Substitutions in a minibinder against a Streptomyces response regulatory domain

The starting design was a 64-residue helical minibinder, modelled with its first and third helices resting against a response regulatory domain-containing protein from Streptomyces. All structures and outcomes here were computed rather than measured, with the effect of each substitution inferred from a prediction of the complex.

Target sequence: MATILAADDDADVRHVVAFRPAHAGHTAVEAEDGQRTWETARTRDDLALAVLDVRMPGLTGVEVRGRLRRDPATARLPVILLTAQGGEDDVEAGFGAGADDYVAKPFSPREVGSRMRAVLARTERHGV

Starting binder sequence: SEFDDSPEGRQRRFKLFLLFFRLTREALARGGLDEVRRLYRKVAENESPEVVSVLRDAIEEIVG

This is the structural model for those sequences.
Amino acid sequence: MATILAADDDADVRHVVAFRPAHAGHTAVEAEDGQRTWETARTRDDLALAVLDVRMPGLTGVEVRGRLRRDPATARLPVILLTAQGGEDDVEAGFGAGADDYVAKPFSPREVGSRMRAVLARTERHGV
Amino acid sequence: SEFDDSPEGRQRRFKLFLLFFRLTREALARGGLDEVRRLYRKVAENESPEVVSVLRDAIEEIVG
Repeated sequence: MATILAADDDADVRHVVAFRPAHAGHTAVEAEDGQRTWETARTRDDLALAVLDVRMPGLTGVEVRGRLRRDPATARLPVILLTAQGGEDDVEAGFGAGADDYVAKPFSPREVGSRMRAVLARTERHGV
Repeated sequence: SEFDDSPEGRQRRFKLFLLFFRLTREALARGGLDEVRRLYRKVAENESPEVVSVLRDAIEEIVG
């Protein structure tokens, strides 16, 4: 069982992100803007994955990830960025700053679920 | 077509999918598959085949 942070200002997107993990026995914690996302990530020590919309009010997903990477307590937290169509340049800049994965909108529960499952599987294998 | 391959068309389709995903989950919680079938019938009777296709996609993701 893992705890996943789902961050997007659209509650329907957060629920799509959480759908497949919930059926796998995981738990989702939700955040609706970048500031709330940052606060949640820095105060919890049980997150296995953060799924961040790039275009959130306040701090963007790329900005939140940058903060997470600079703090040793959260630097290893895997991040998936949700990108709008045409937002690949923002993701490419994020990859230069240590991006793990991205999923472009539009996506299905299956698409984002498969990406989350793959990232979680990688983090269970230390040293590889 | 309202749901063409332009960025705007794909966004409109995604927003509709999100709405139908929510409505399907709510229908299932309210009365199971009978309520989902009722939702499908209502949409199929009142909307275009393109719109119905998006609802069918949402139902498939939730109930398989």

On the binder's first helix, Phe14 lay against the target's Lys105, Pro106 and Phe107 loop, and Phe17 against target Pro109. Binder Leu18 met target Asp12 and Val13, while binder Phe21 met target Val16, Phe19 and Pro109. The same helix made a hydrogen bond from Arg10 to target Gln85, and salt bridges from Lys15 to target Asp10 and from Arg22 to target Asp12. On the third helix, Glu61 paired with target Arg20 and Arg110 and touched Pro109, and Ile62 leaned on target Phe19.

Carrying leucine in place of the binder's Phe14, the predicted complex appeared far less stable than the starting one. The phenyl ring had covered target Lys105, Pro106 and Phe107, and with leucine the binder could no longer be placed reliably. Leucine is hydrophobic too, so the loss suggested that this loop needed a broader, flatter surface.

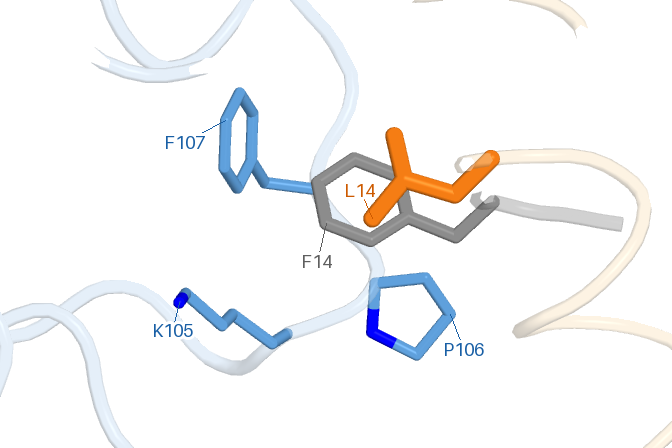
Leucine in place of Phe14 near target Lys105, Pro106 and Phe107, with the old side chain in gray, the new one in orange and target residues in blue. In every panel, a dashed line is a polar contact in that particular model; the text goes by what most predictions agree on, which may be fewer bonds.

The variant with histidine in place of the binder's Arg10 showed essentially no change in predicted binding from the starting design. Arginine had made a hydrogen bond to target Gln85, which the shorter histidine only grazed. That bond apparently contributed little, as is common for polar contacts that compete with water.

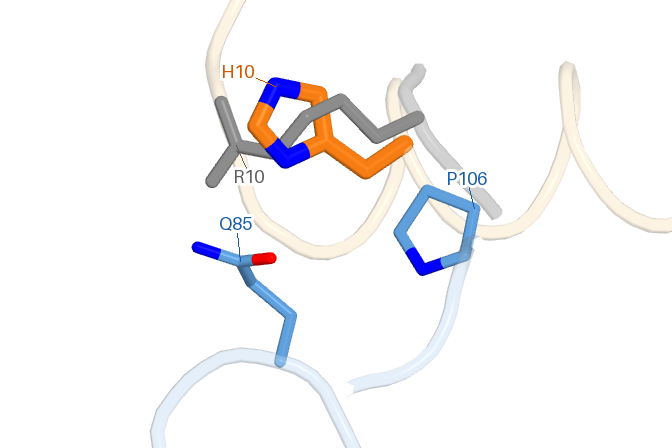
Histidine in place of Arg10, with target Gln85 and Pro106.

Taken on its own, alanine in place of the binder's Leu16 appeared to favor binding in the prediction, and this variant became the best design so far. Neither side chain at this first-helix position had a lasting contact with the target, but binder Arg25 now settled against target His15. Alanine suits helices and may have subtly altered how this one sat, although the contacts did not establish a cause.

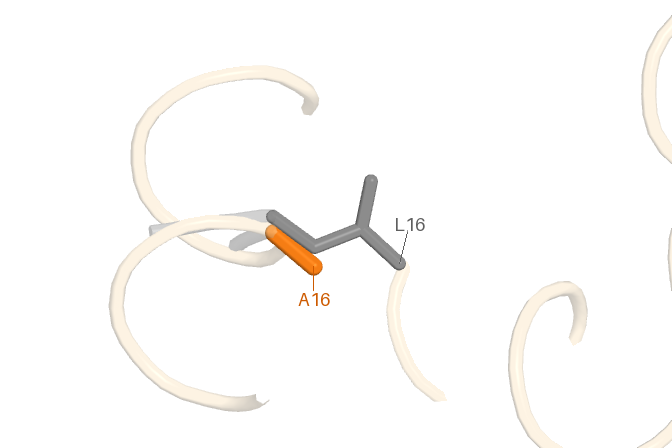
Alanine in place of Leu16, with no target residue near enough to be drawn.

Relative to the best design so far, tyrosine in place of the binder's Phe21 made the predicted interaction much weaker. Phenylalanine had nestled among target Val16, Phe19 and Pro109, whereas the tyrosine variant had no dependable binding position. The only addition was a hydroxyl group, which may have lacked either room or a hydrogen-bonding partner in this nonpolar patch.

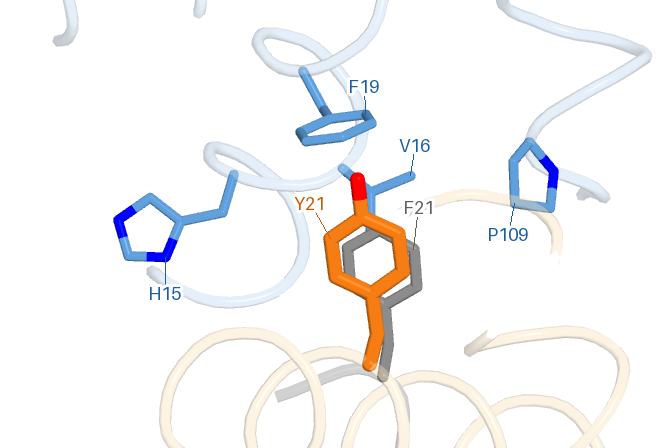
Tyrosine in place of Phe21, with target His15, Val16, Phe19 and Pro109.

Following the substitution of histidine for the binder's Phe14, the modelled complex was far less stable than that of the best design so far. No convincing arrangement replaced the one in which phenylalanine met target Lys105, Pro106 and Phe107. Histidine is flat and aromatic but smaller and more polar, so a ring alone seemed insufficient for this loop.

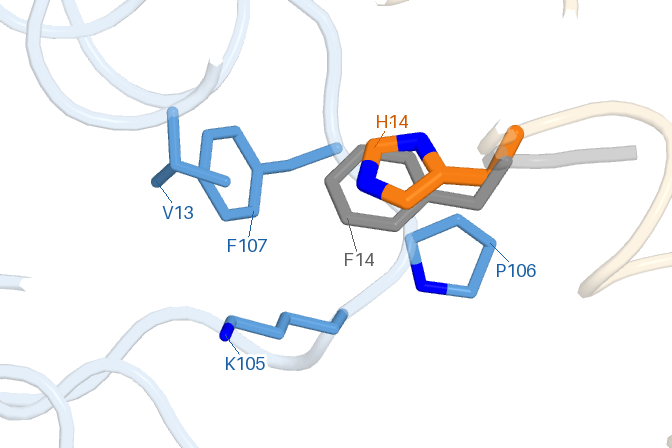
Histidine in place of Phe14, with target Val13, Lys105, Pro106 and Phe107.

With histidine in place of the binder's Phe21, the predicted complex appeared less stable than that of the best design so far. Histidine kept the contacts with target Val16 and Phe19 but lost Pro109, and binder Phe17 gained a contact with target Val16. The smaller, polar ring probably filled the hydrophobic patch less completely, and its neighbor's new contact did not make up the difference.

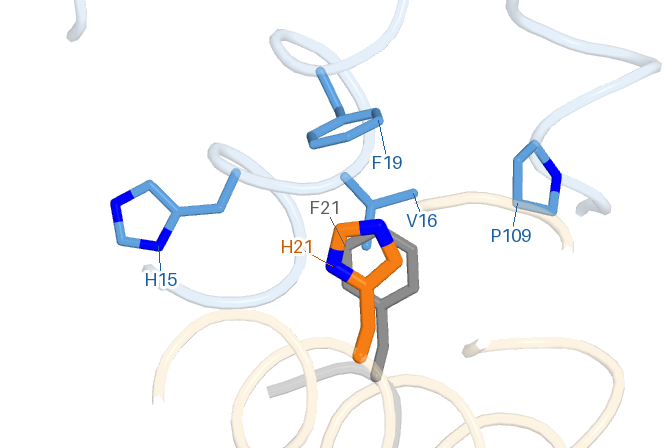
Histidine in place of Phe21, with target His15, Val16, Phe19 and Pro109.

Alanine in place of the binder's Phe14 was a large predicted regression from the best design so far. The ring that had rested on target Lys105, Pro106 and Phe107 was cut back to a methyl group, and the binder's placement became uncertain. Together with leucine and histidine, this pointed to position 14 as an anchor that depended on substantial nonpolar area.

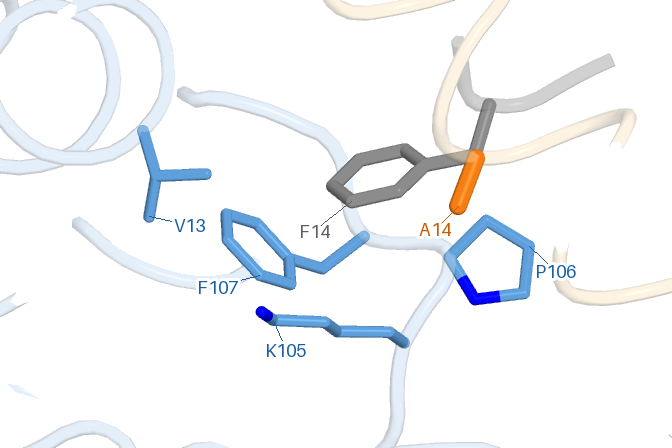
Alanine in place of Phe14, with target Val13, Lys105, Pro106 and Phe107.

By itself, threonine in place of the binder's Arg10 was predicted to favor binding, and it joined Ala16 in the best design so far. Arginine had by then been lying against target Gln85, whereas threonine touched target Pro106. A short side chain with a methyl group may fit the proline ring well while giving up little flexibility. Since histidine had been neutral, the gain probably came from this new contact more than from removing arginine.

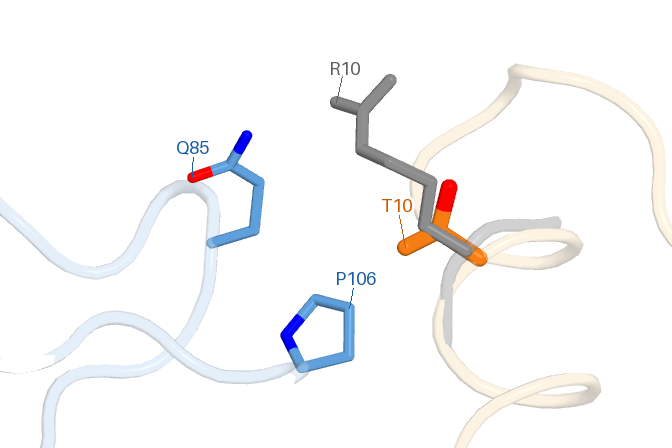
Threonine in place of Arg10, with target Gln85 and Pro106.

Compared with the best design so far, phenylalanine in place of the binder's Leu18 made the computed interaction much weaker. Leucine had fitted against Asp12 and Val13 on the target's helix, and with phenylalanine no trustworthy pose emerged. The larger, rigid ring may have been too bulky for a spot where the two helices came close together.

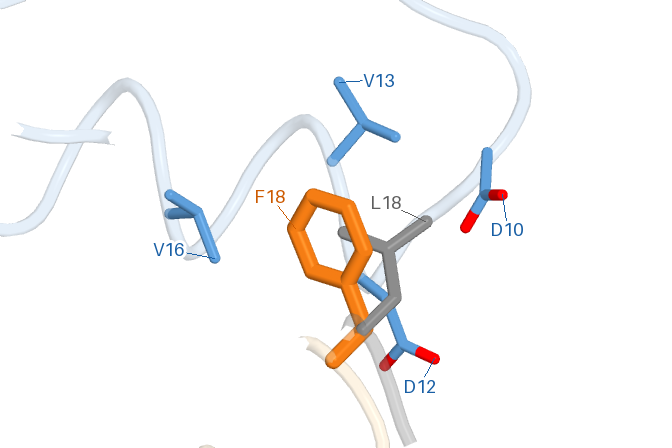
Phenylalanine in place of Leu18, with target Asp10, Asp12, Val13 and Val16.

With isoleucine in place of Glu61 on the binder's third helix, the predicted complex was far less stable than that of the best design so far. Glutamate had formed a salt bridge with target Arg20 and touched Pro109. Isoleucine kept Pro109 and reached target Phe19, but the salt bridge was gone, and binder Phe21 lost its own contact with Pro109. Extra hydrophobic contact seemed a poor exchange for a negative charge beside the target's arginines.

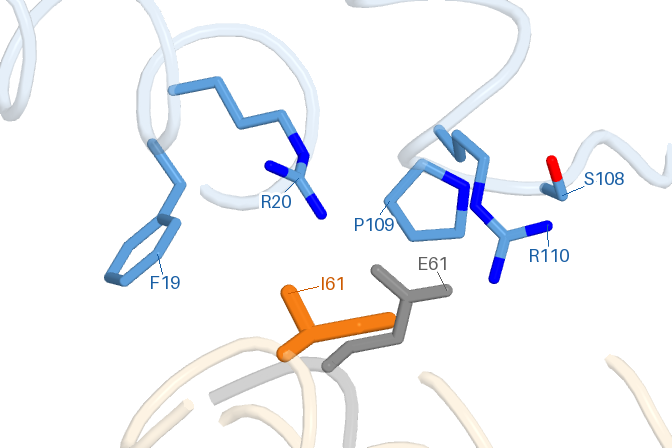
Isoleucine in place of Glu61, with target Phe19, Arg20, Ser108, Pro109 and Arg110.

Carrying leucine in place of the binder's Ile62, the modelled complex appeared far less stable than that of the best design so far. Both side chains lay against target Phe19, so the contacts did not explain the result. The two residues are isomers, and their different branching may have mattered for the fit against that ring or for the seating of the third helix.

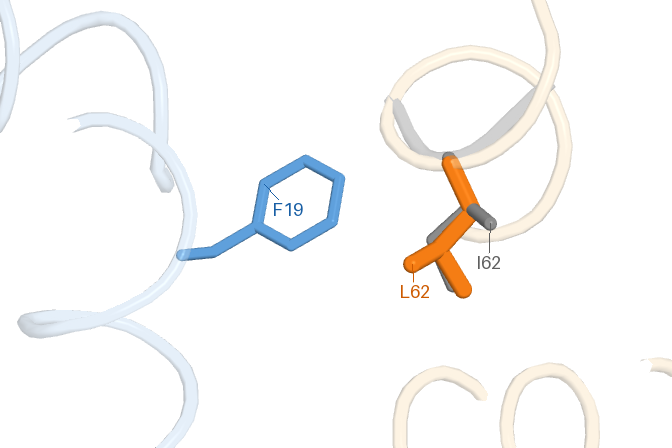
Leucine in place of Ile62, with target Phe19.

Histidine in place of the binder's Phe21, tried again with Thr10 now present, was a large predicted regression from the best design so far. As before, histidine held target Val16 and Phe19 but not Pro109, while binder Phe17 picked up target Val16. The repeated pattern supported the view that position 21 needed a nonpolar ring spanning all three target residues, though it did not account for the larger drop this time.

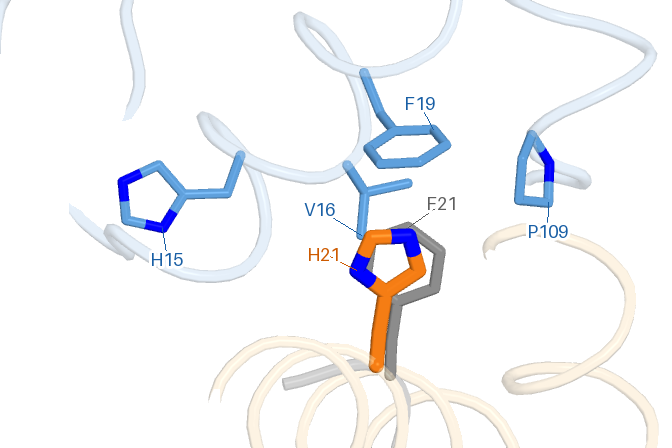
Histidine in place of Phe21, shown beside target His15, Val16, Phe19 and Pro109.

As a single substitution, tryptophan in place of the binder's Phe14 was predicted to favor binding, and it was carried forward with Thr10 and Ala16. Tryptophan rested on target Pro106 and Phe107, giving up phenylalanine's contact with Lys105, and binder Glu61 regained the salt bridge to target Arg110 seen at the start. The broad indole ring plausibly covered the proline and phenylalanine better, consistent with the losses from all three smaller side chains. The recovered salt bridge may also have helped.

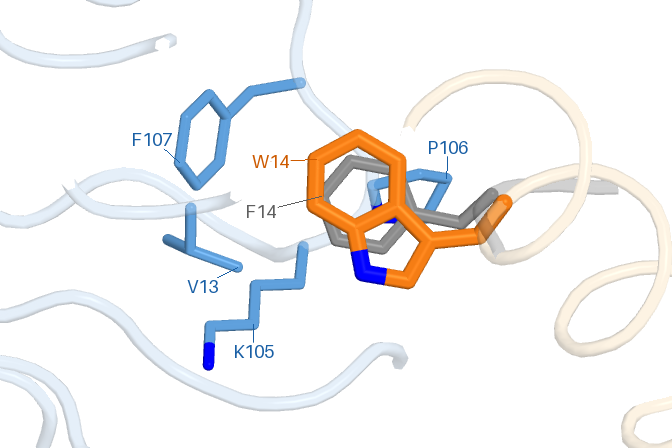
Tryptophan in place of Phe14, with target Val13, Lys105, Pro106 and Phe107.

Relative to the best design so far, leucine in place of the binder's Phe21 made the predicted interaction far weaker. Phenylalanine had bridged target Val16, Phe19 and Pro109, and without it the binder found no well-defined position. After tyrosine and histidine, this suggested that neither aromatic character nor hydrophobicity sufficed alone, and that the patch suited the particular shape of a plain phenyl ring.

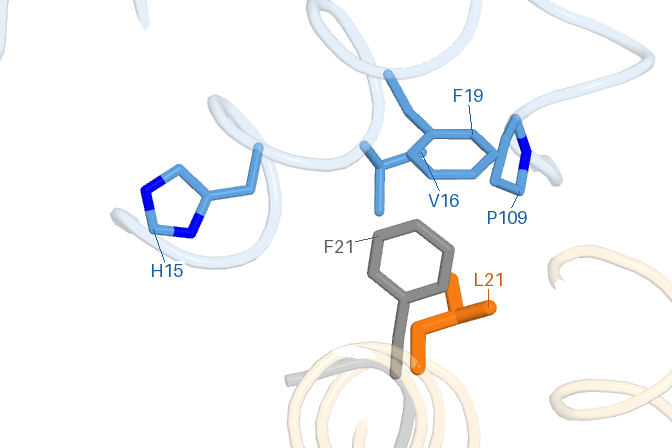
Leucine in place of Phe21, with target His15, Val16, Phe19 and Pro109.

Following the substitution of proline for the binder's Leu18, the computed complex was much less stable than that of the best design so far. The arrangement with leucine against target Asp12 and Val13 gave way to an unreliable one. Proline lacks leucine's reach and cannot donate a backbone hydrogen bond, so it probably also distorted the helix carrying most of the interface.

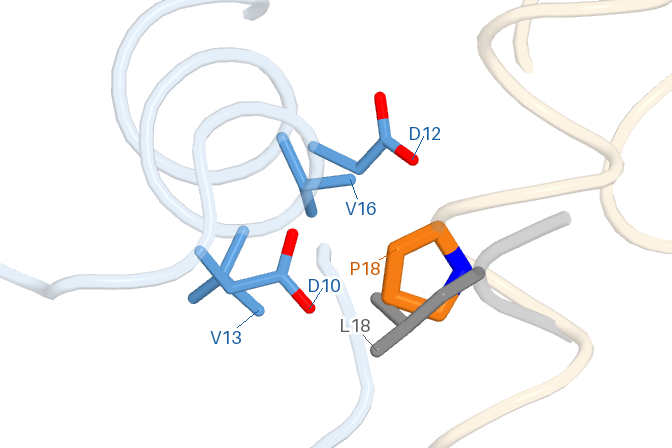
Proline in place of Leu18, with target Asp10, Asp12, Val13 and Val16.

With tyrosine in place of the binder's Leu18, the predicted complex appeared far less stable than that of the best design so far. Where leucine had sat against target Asp12 and Val13, tyrosine yielded no credible docking. This echoed phenylalanine and suggested that there was too little room for an aromatic ring, with or without a hydroxyl group.

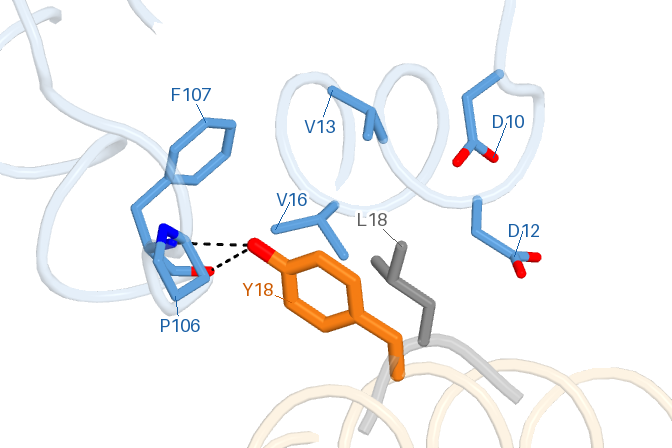
Tyrosine in place of Leu18, with target Asp10, Asp12, Val13, Val16, Pro106 and Phe107.

The best design overall carried threonine in place of Arg10, tryptophan in place of Phe14 and alanine in place of Leu16. Its predicted binding was far better than that of the starting design, and its interface was modelled with confidence.

Final binder sequence: SEFDDSPEGTQRRWKAFLLFFRLTREALARGGLDEVRRLYRKVAENESPEVVSVLRDAIEEIVG

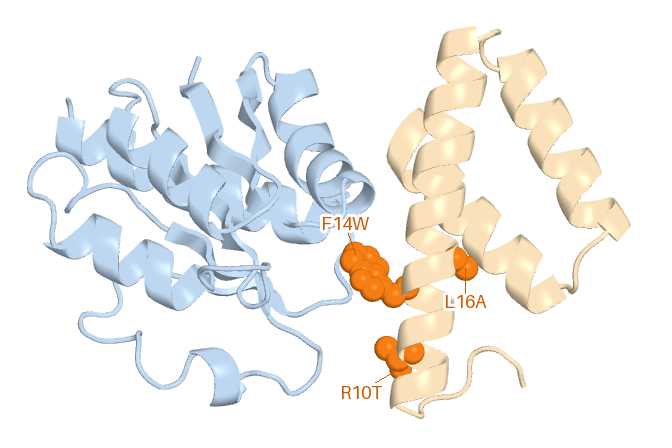
The whole final complex, with the target in pale blue, the binder in pale orange and the side chains that differ from the start as orange spheres.

For this target, the predictions favored a closely fitted hydrophobic stripe along the binder's first helix. Position 14 needed a large aromatic side chain over target Pro106 and Phe107, with tryptophan ahead of phenylalanine. Position 18 favored leucine against target Asp12 and Val13, and position 21 favored phenylalanine across target Val16, Phe19 and Pro109. A compact threonine at position 10 suited target Pro106, and alanine was preferred to leucine at position 16, away from direct contact.

On the third helix, the predictions favored glutamate at position 61, facing target Arg20 and Arg110, and isoleucine at position 62 against target Phe19. The final interface also had binder Phe17 on target Pro109, binder Arg22 paired with target Asp12 and binder Arg25 hydrogen-bonded to target His15, although none of these was varied. The predictions argued against smaller side chains at position 14, aromatic rings or proline at 18, tyrosine, histidine or leucine at 21, a hydrophobic replacement for the charge at 61, and even the conservative change to leucine at 62.